A protein surface that sets leucine, valine and methionine among charged residues poses a double problem: a binder must cover the hydrocarbon while leaving each nearby charge with water or a partner. The target here, the HTH-type transcriptional regulator ImmR, presented such a surface to a 77-residue minibinder.

Target sequence: MGVSSEMRVSLELARELKGLKQSEAAQKIGVSTDTLGNYERGKSYPDIPILRKIESVYGVPYDRLIFLSLDFGLTEKRTEKPERKSS

Starting binder sequence: PPINLLYLFRAGKISRKEAIRRFRNRLINMSKSELERDMRQFLRDFEKAKDGMDPGQKALFLIFVEMYEFFIWEKSQ

Structure prediction before any mutation:
């Protein structure tokens, strides 16, 4: 159980916390529903412009988002970029 | 109380998604201090009941803890 300064959430939970269905979030982010689902399942990883949209839509900096990886069943850590900017 | 959502989930009366939605609705308007108190009570309630919980309820419990931490973080921004 983490402290507030260590808070991180999965992409799927971040969406659910905003009360958004996958289709609604995909529309706001500008991707297909299938594409967002692939991001949530760790099948693919969004590029930088899409990450910025995700931050804006969910209100969560990308370094606090956990992206799953299917390669070894490992949870992806936050991104390596140290910037704390959000729109 | 949030522990009742775990019982409803186990009984098949609500889905995991519906449990999360109802829990979000409970937390979204709480202040930081209300969230902290609610979390402490939920942790106490779960500790008393955990030996009777199945793996799905334990997984949902962990999601609820993450949700408390998220909203506490959000109220701290």

All structures and binding outcomes described here were computed predictions, not measurements.

At the start, binder helix 4 lay against target Met7, Val9, Leu13, Leu17, Val60, Pro61 and Arg64. From helix 2, Arg16 formed a salt bridge with target Glu16, and Arg24 hydrogen-bonded to the target backbone. Each new design was compared with the best so far, called the working design.

The first design changed binder glutamate 74 to aspartate in helix 4, where the glutamate grazed target Lys18. Predicted engagement of the target waned, and the edit was dropped. No reliable pose emerged, but the shorter side chain may have held its carboxylate too far from the lysine.

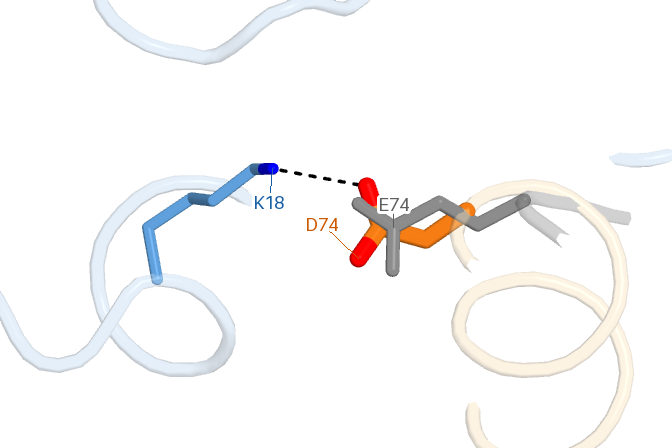
Glutamate 74 to aspartate beside target Lys18, with the old side chain gray, the new one orange and target residues blue. These views use one predicted model apiece and draw its polar contacts as dashes; the text goes by what most predictions agree on, which may be fewer bonds.

Changing isoleucine 63 to glutamate replaced a helix 4 side chain that rested on target Leu13. For predicted binding, the edit was beneficial, and this became the working design. Glu63 only brushed Leu13, but the pose shifted: binder Ile20 gained contact with target Leu13, Glu66 loosened from it, and Phe70 left target Val9. The benefit may have come from this repositioning.

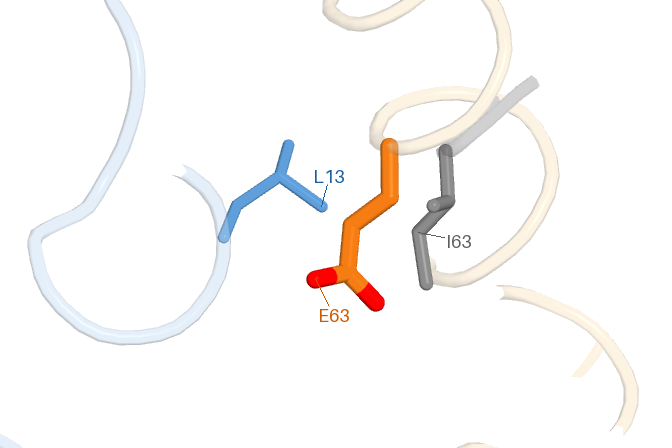
Isoleucine 63 to glutamate beside target Leu13.

Binder Met67, also in helix 4, lay against target Leu13 and Leu17. What changing methionine 67 to phenylalanine did was reduce predicted binding sharply, so methionine stayed. The variant could not be placed with confidence; a rigid ring probably needed more room than the leucines allowed.

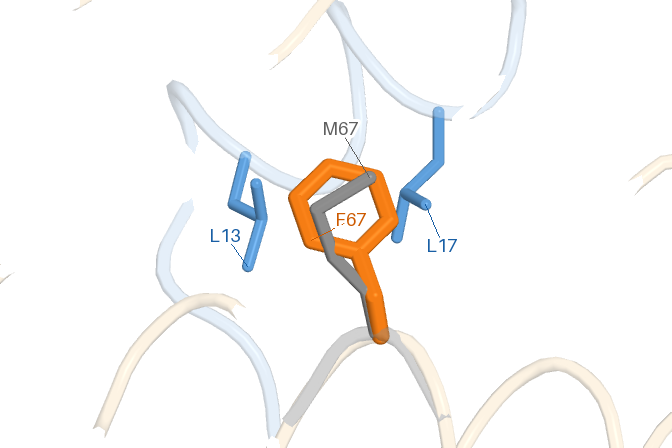
Methionine 67 to phenylalanine, overlaid on the earlier pose, with target Leu13 and Leu17.

The next design changed glutamate 63 to lysine, reversing a charge at the edge of target Leu13. Modelled engagement fell steeply, and glutamate was retained. Without a dependable pose the cause remained uncertain, although repulsion from the binder's own Arg16 was one possibility.

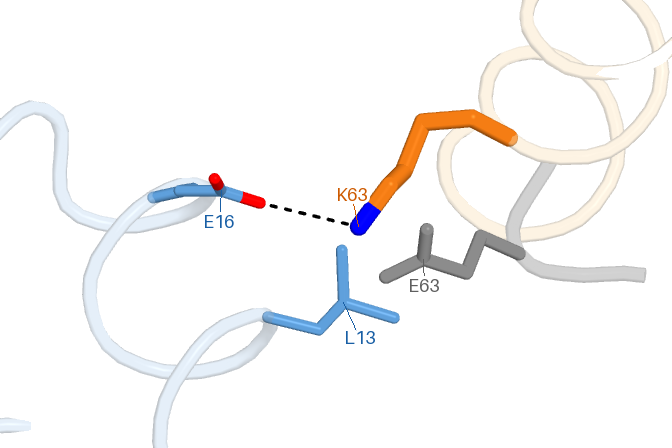
Glutamate 63 to lysine near target Leu13 and Glu16.

Changing tryptophan 73 to tyrosine altered a helix 4 ring that covered target Met7, Pro61 and Arg64. For computed binding, the edit was very harmful, and it was discarded. Tyrosine reached only Met7, suggesting that the broader indole was needed to span these loop residues.

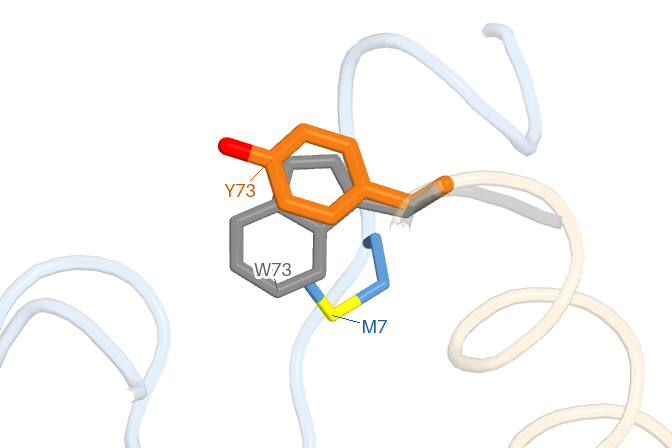
Tryptophan 73 to tyrosine beside target Met7, with the old binder overlaid on the new pose.

One turn away, binder Phe70 nestled against target Met7, Leu17 and Val60. Changing phenylalanine 70 to isoleucine greatly reduced predicted binding, so the ring stayed. No trustworthy pose was found. Isoleucine is also hydrophobic, but its shorter, branched shape presumably could not fill the same space.

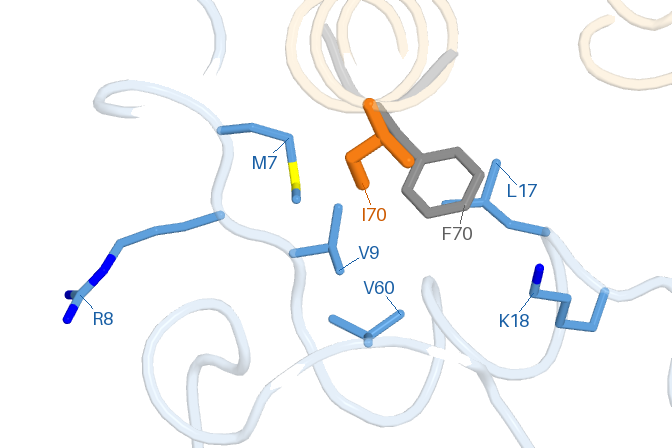
Phenylalanine 70 to isoleucine, overlaid on the earlier pose, with target Met7, Val9, Leu17 and Val60 among its neighbours.

In helix 1, asparagine 4 to aspartate added a charge at a position with no lasting target contact. Predicted engagement persisted essentially unchanged, and the working design kept asparagine. Aspartate found no steady partner either, which probably explained the indifference.

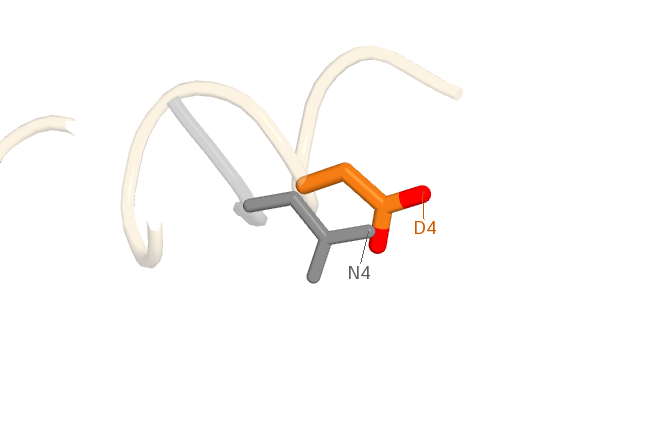
Asparagine 4 to aspartate, with no target residue near enough to draw.

Back in helix 4, glutamate 66 to glutamine neutralized a side chain that skimmed target Arg8, Val9 and Leu13. For modelled binding, the edit was highly beneficial, and it was carried forward. Gln66 hydrogen-bonded to the backbone of Arg8. An amide can donate hydrogen bonds and is cheaper to withdraw from water than a carboxylate; either property could have helped.

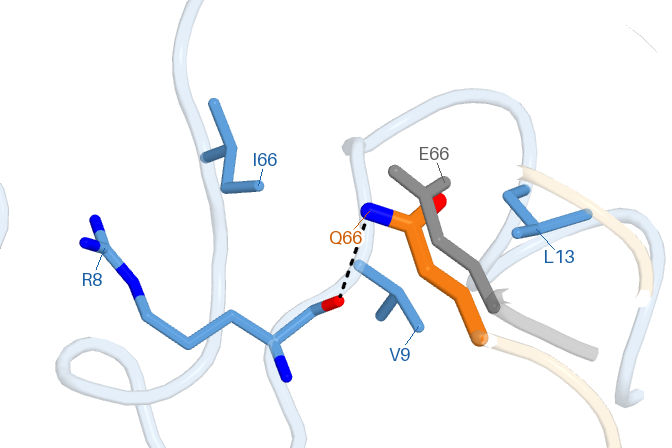
Glutamate 66 to glutamine among target Arg8, Val9, Leu13 and Ile66.

Binder Glu63 now rested on target Leu13, close to the like charge of target Glu16. Changing glutamate 63 to leucine cut predicted binding severely, and glutamate stayed. Leucine still met Leu13, but binder Ile20 lost that contact, and Arg16 lost a salt bridge to target Glu12. Since glutamate had outperformed isoleucine, lysine and leucine, its negative charge may have helped position helix 2.

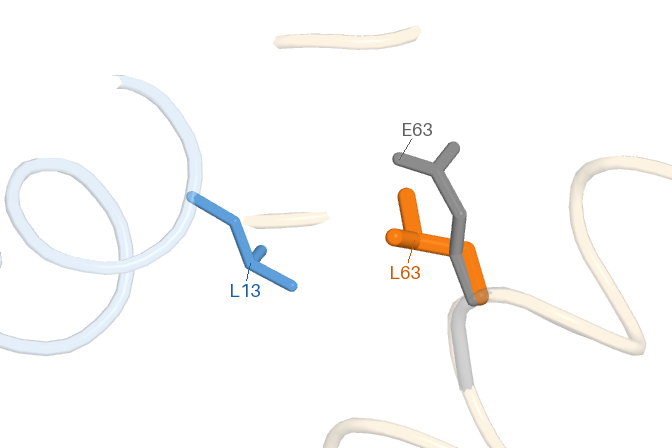
Glutamate 63 to leucine beside target Leu13, with the old binder overlaid on the new pose.

In helix 2, lysine 17 to asparagine replaced a residue in light contact with target Glu16. Computed engagement weakened, and the edit was set aside. Asparagine still grazed Glu16, while binder Gln66 gained contact with target Leu13. These contacts did not explain the decline, though lost long-range attraction to the glutamate might have.

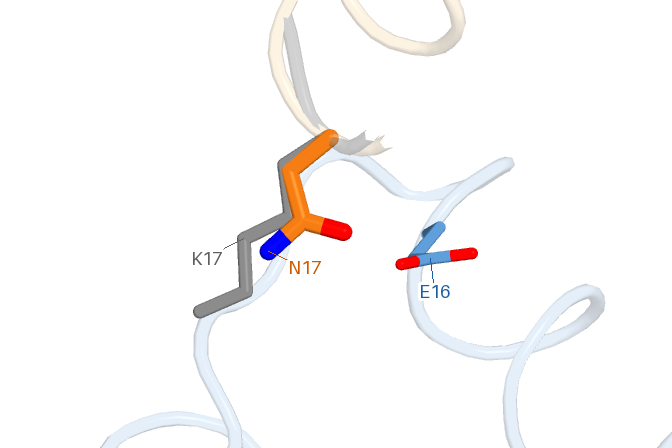
Lysine 17 to asparagine beside target Glu16, with the old binder overlaid on the new pose.

Another design changed glutamate 74 to arginine, where the working design now had a salt bridge to target Lys18. For predicted binding, this was very damaging, and it was rejected. The pose was uncertain, but repulsion had probably replaced attraction. Together with the aspartate result, this suggested that both charge and reach mattered.

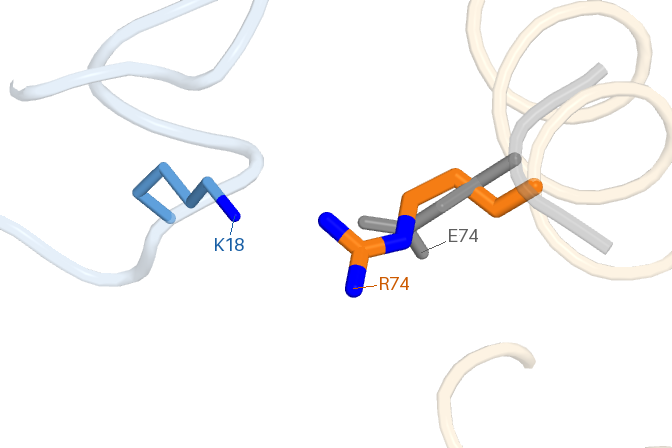
Glutamate 74 to arginine, overlaid on the earlier pose, with target Lys18.

Binder Glu69, in helix 4, leaned on target Val3 and Met7. What changing glutamate 69 to serine did was lower expected binding greatly, so glutamate remained. Serine retained only Met7, although binder Met39 picked up Val3. Glutamate's methylene groups probably supplied packing surface that serine lacked.

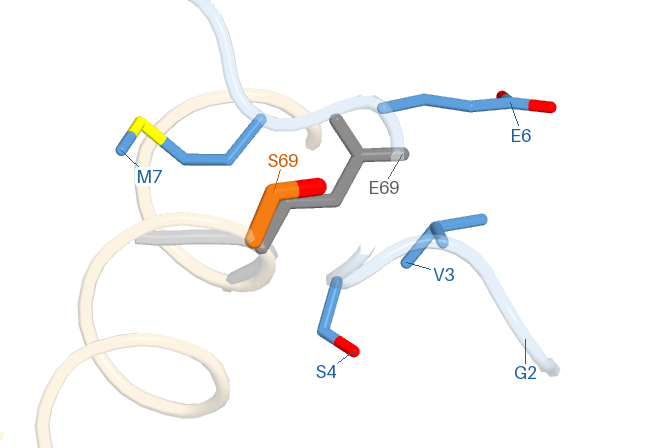
Glutamate 69 to serine near target Gly2, Val3, Ser4, Glu6 and Met7.

Changing methionine 67 to alanine shortened the side chain facing target Leu13 and Leu17. Predicted engagement intensified, and this became the working design. Ala67 touched only Leu17, while binder Phe70 gained contacts with target Val9 and Lys18. A small residue plausibly let the helix settle better, consistent with the poor showing of phenylalanine at position 67.

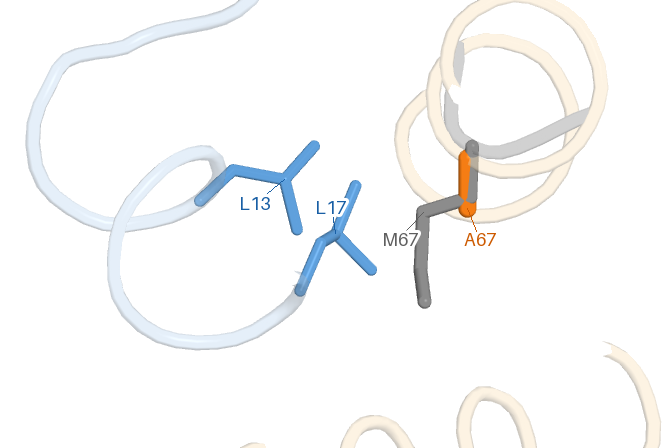
Methionine 67 to alanine beside target Leu13 and Leu17.

Binder Arg24, in helix 2, hydrogen-bonded to the backbone of target Leu17 and lay against Leu17 and Gly19. For modelled binding, arginine 24 to threonine was severely harmful, and arginine was kept. Threonine still touched Leu17 but lost the hydrogen bond and Gly19, presumably because it was too short to reach them.

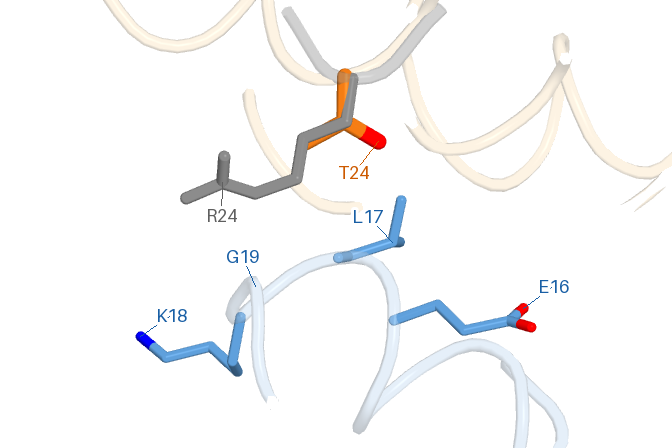
Arginine 24 to threonine near target Glu16, Leu17, Lys18 and Gly19.

By this stage, binder Gln66 only brushed target Arg8, Val9, Leu13 and Ile66. Changing glutamine 66 to lysine left predicted binding about as it was, and glutamine stayed. Lysine grazed the same residues except Ile66, and binder Glu63 loosened from target Leu13. This tolerance suggested that the earlier gain owed more to removing a negative charge than to a particular hydrogen bond.

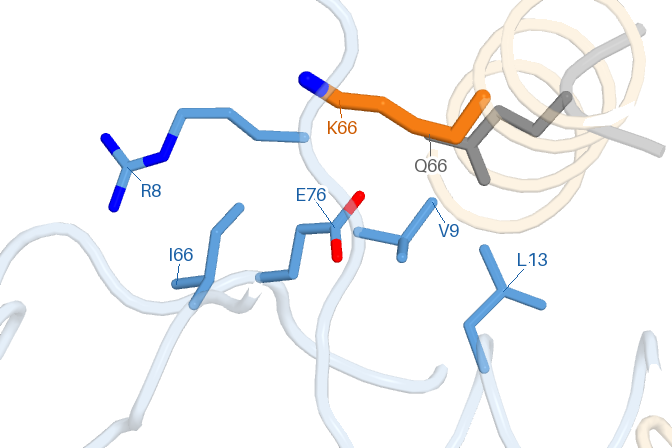
Glutamine 66 to lysine among target Arg8, Val9, Leu13, Ile66 and Glu76.

Near the end of helix 4, serine 76 to aspartate altered a residue that scarcely reached target Ser4. Computed engagement held roughly steady, and the edit was not adopted. Aspartate hydrogen-bonded to Ser4, but this probably just replaced comparable bonds to water.

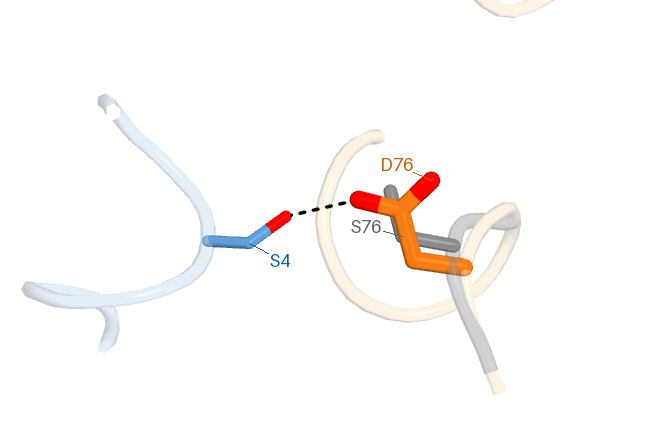
Serine 76 to aspartate beside target Ser4.

The best design overall combined isoleucine 63 to glutamate, glutamate 66 to glutamine and methionine 67 to alanine. Its interface was modelled with confidence, and its predicted binding was far better than that of the start.

Final binder sequence: PPINLLYLFRAGKISRKEAIRRFRNRLINMSKSELERDMRQFLRDFEKAKDGMDPGQKALFLEFVQAYEFFIWEKSQ

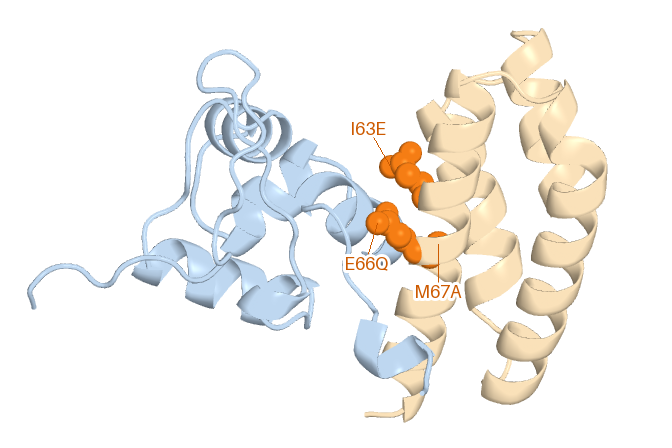
The final complex, with the target pale blue, the binder pale orange and side chains that differ from the start as orange spheres.

The predictions favored a binder with large aromatic side chains on helix 4: Phe70 against target Met7, Val9, Leu17, Lys18 and Val60, and Trp73 across target Met7, Val60, Pro61 and Arg64. Around these they favored long polar side chains, with Arg24 reaching the backbone of target Leu17, Glu69 lying on target Val3 and Met7, and Glu74 pairing with target Lys18. Binder Arg16 bridged target Glu12 and Glu16, and Ile20, Phe71 and Ile72 added packing, although no edit tested these positions.

Elsewhere on the binder, the predictions preferred glutamate at 63, glutamine or lysine at 66, a small residue at 67 and lysine at 17. The things to avoid were bulk at 67, glutamate at 66, a hydrophobic or positive residue at 63, charge reversal at 74, and shorter side chains at 24, 69, 70, 73 and 74.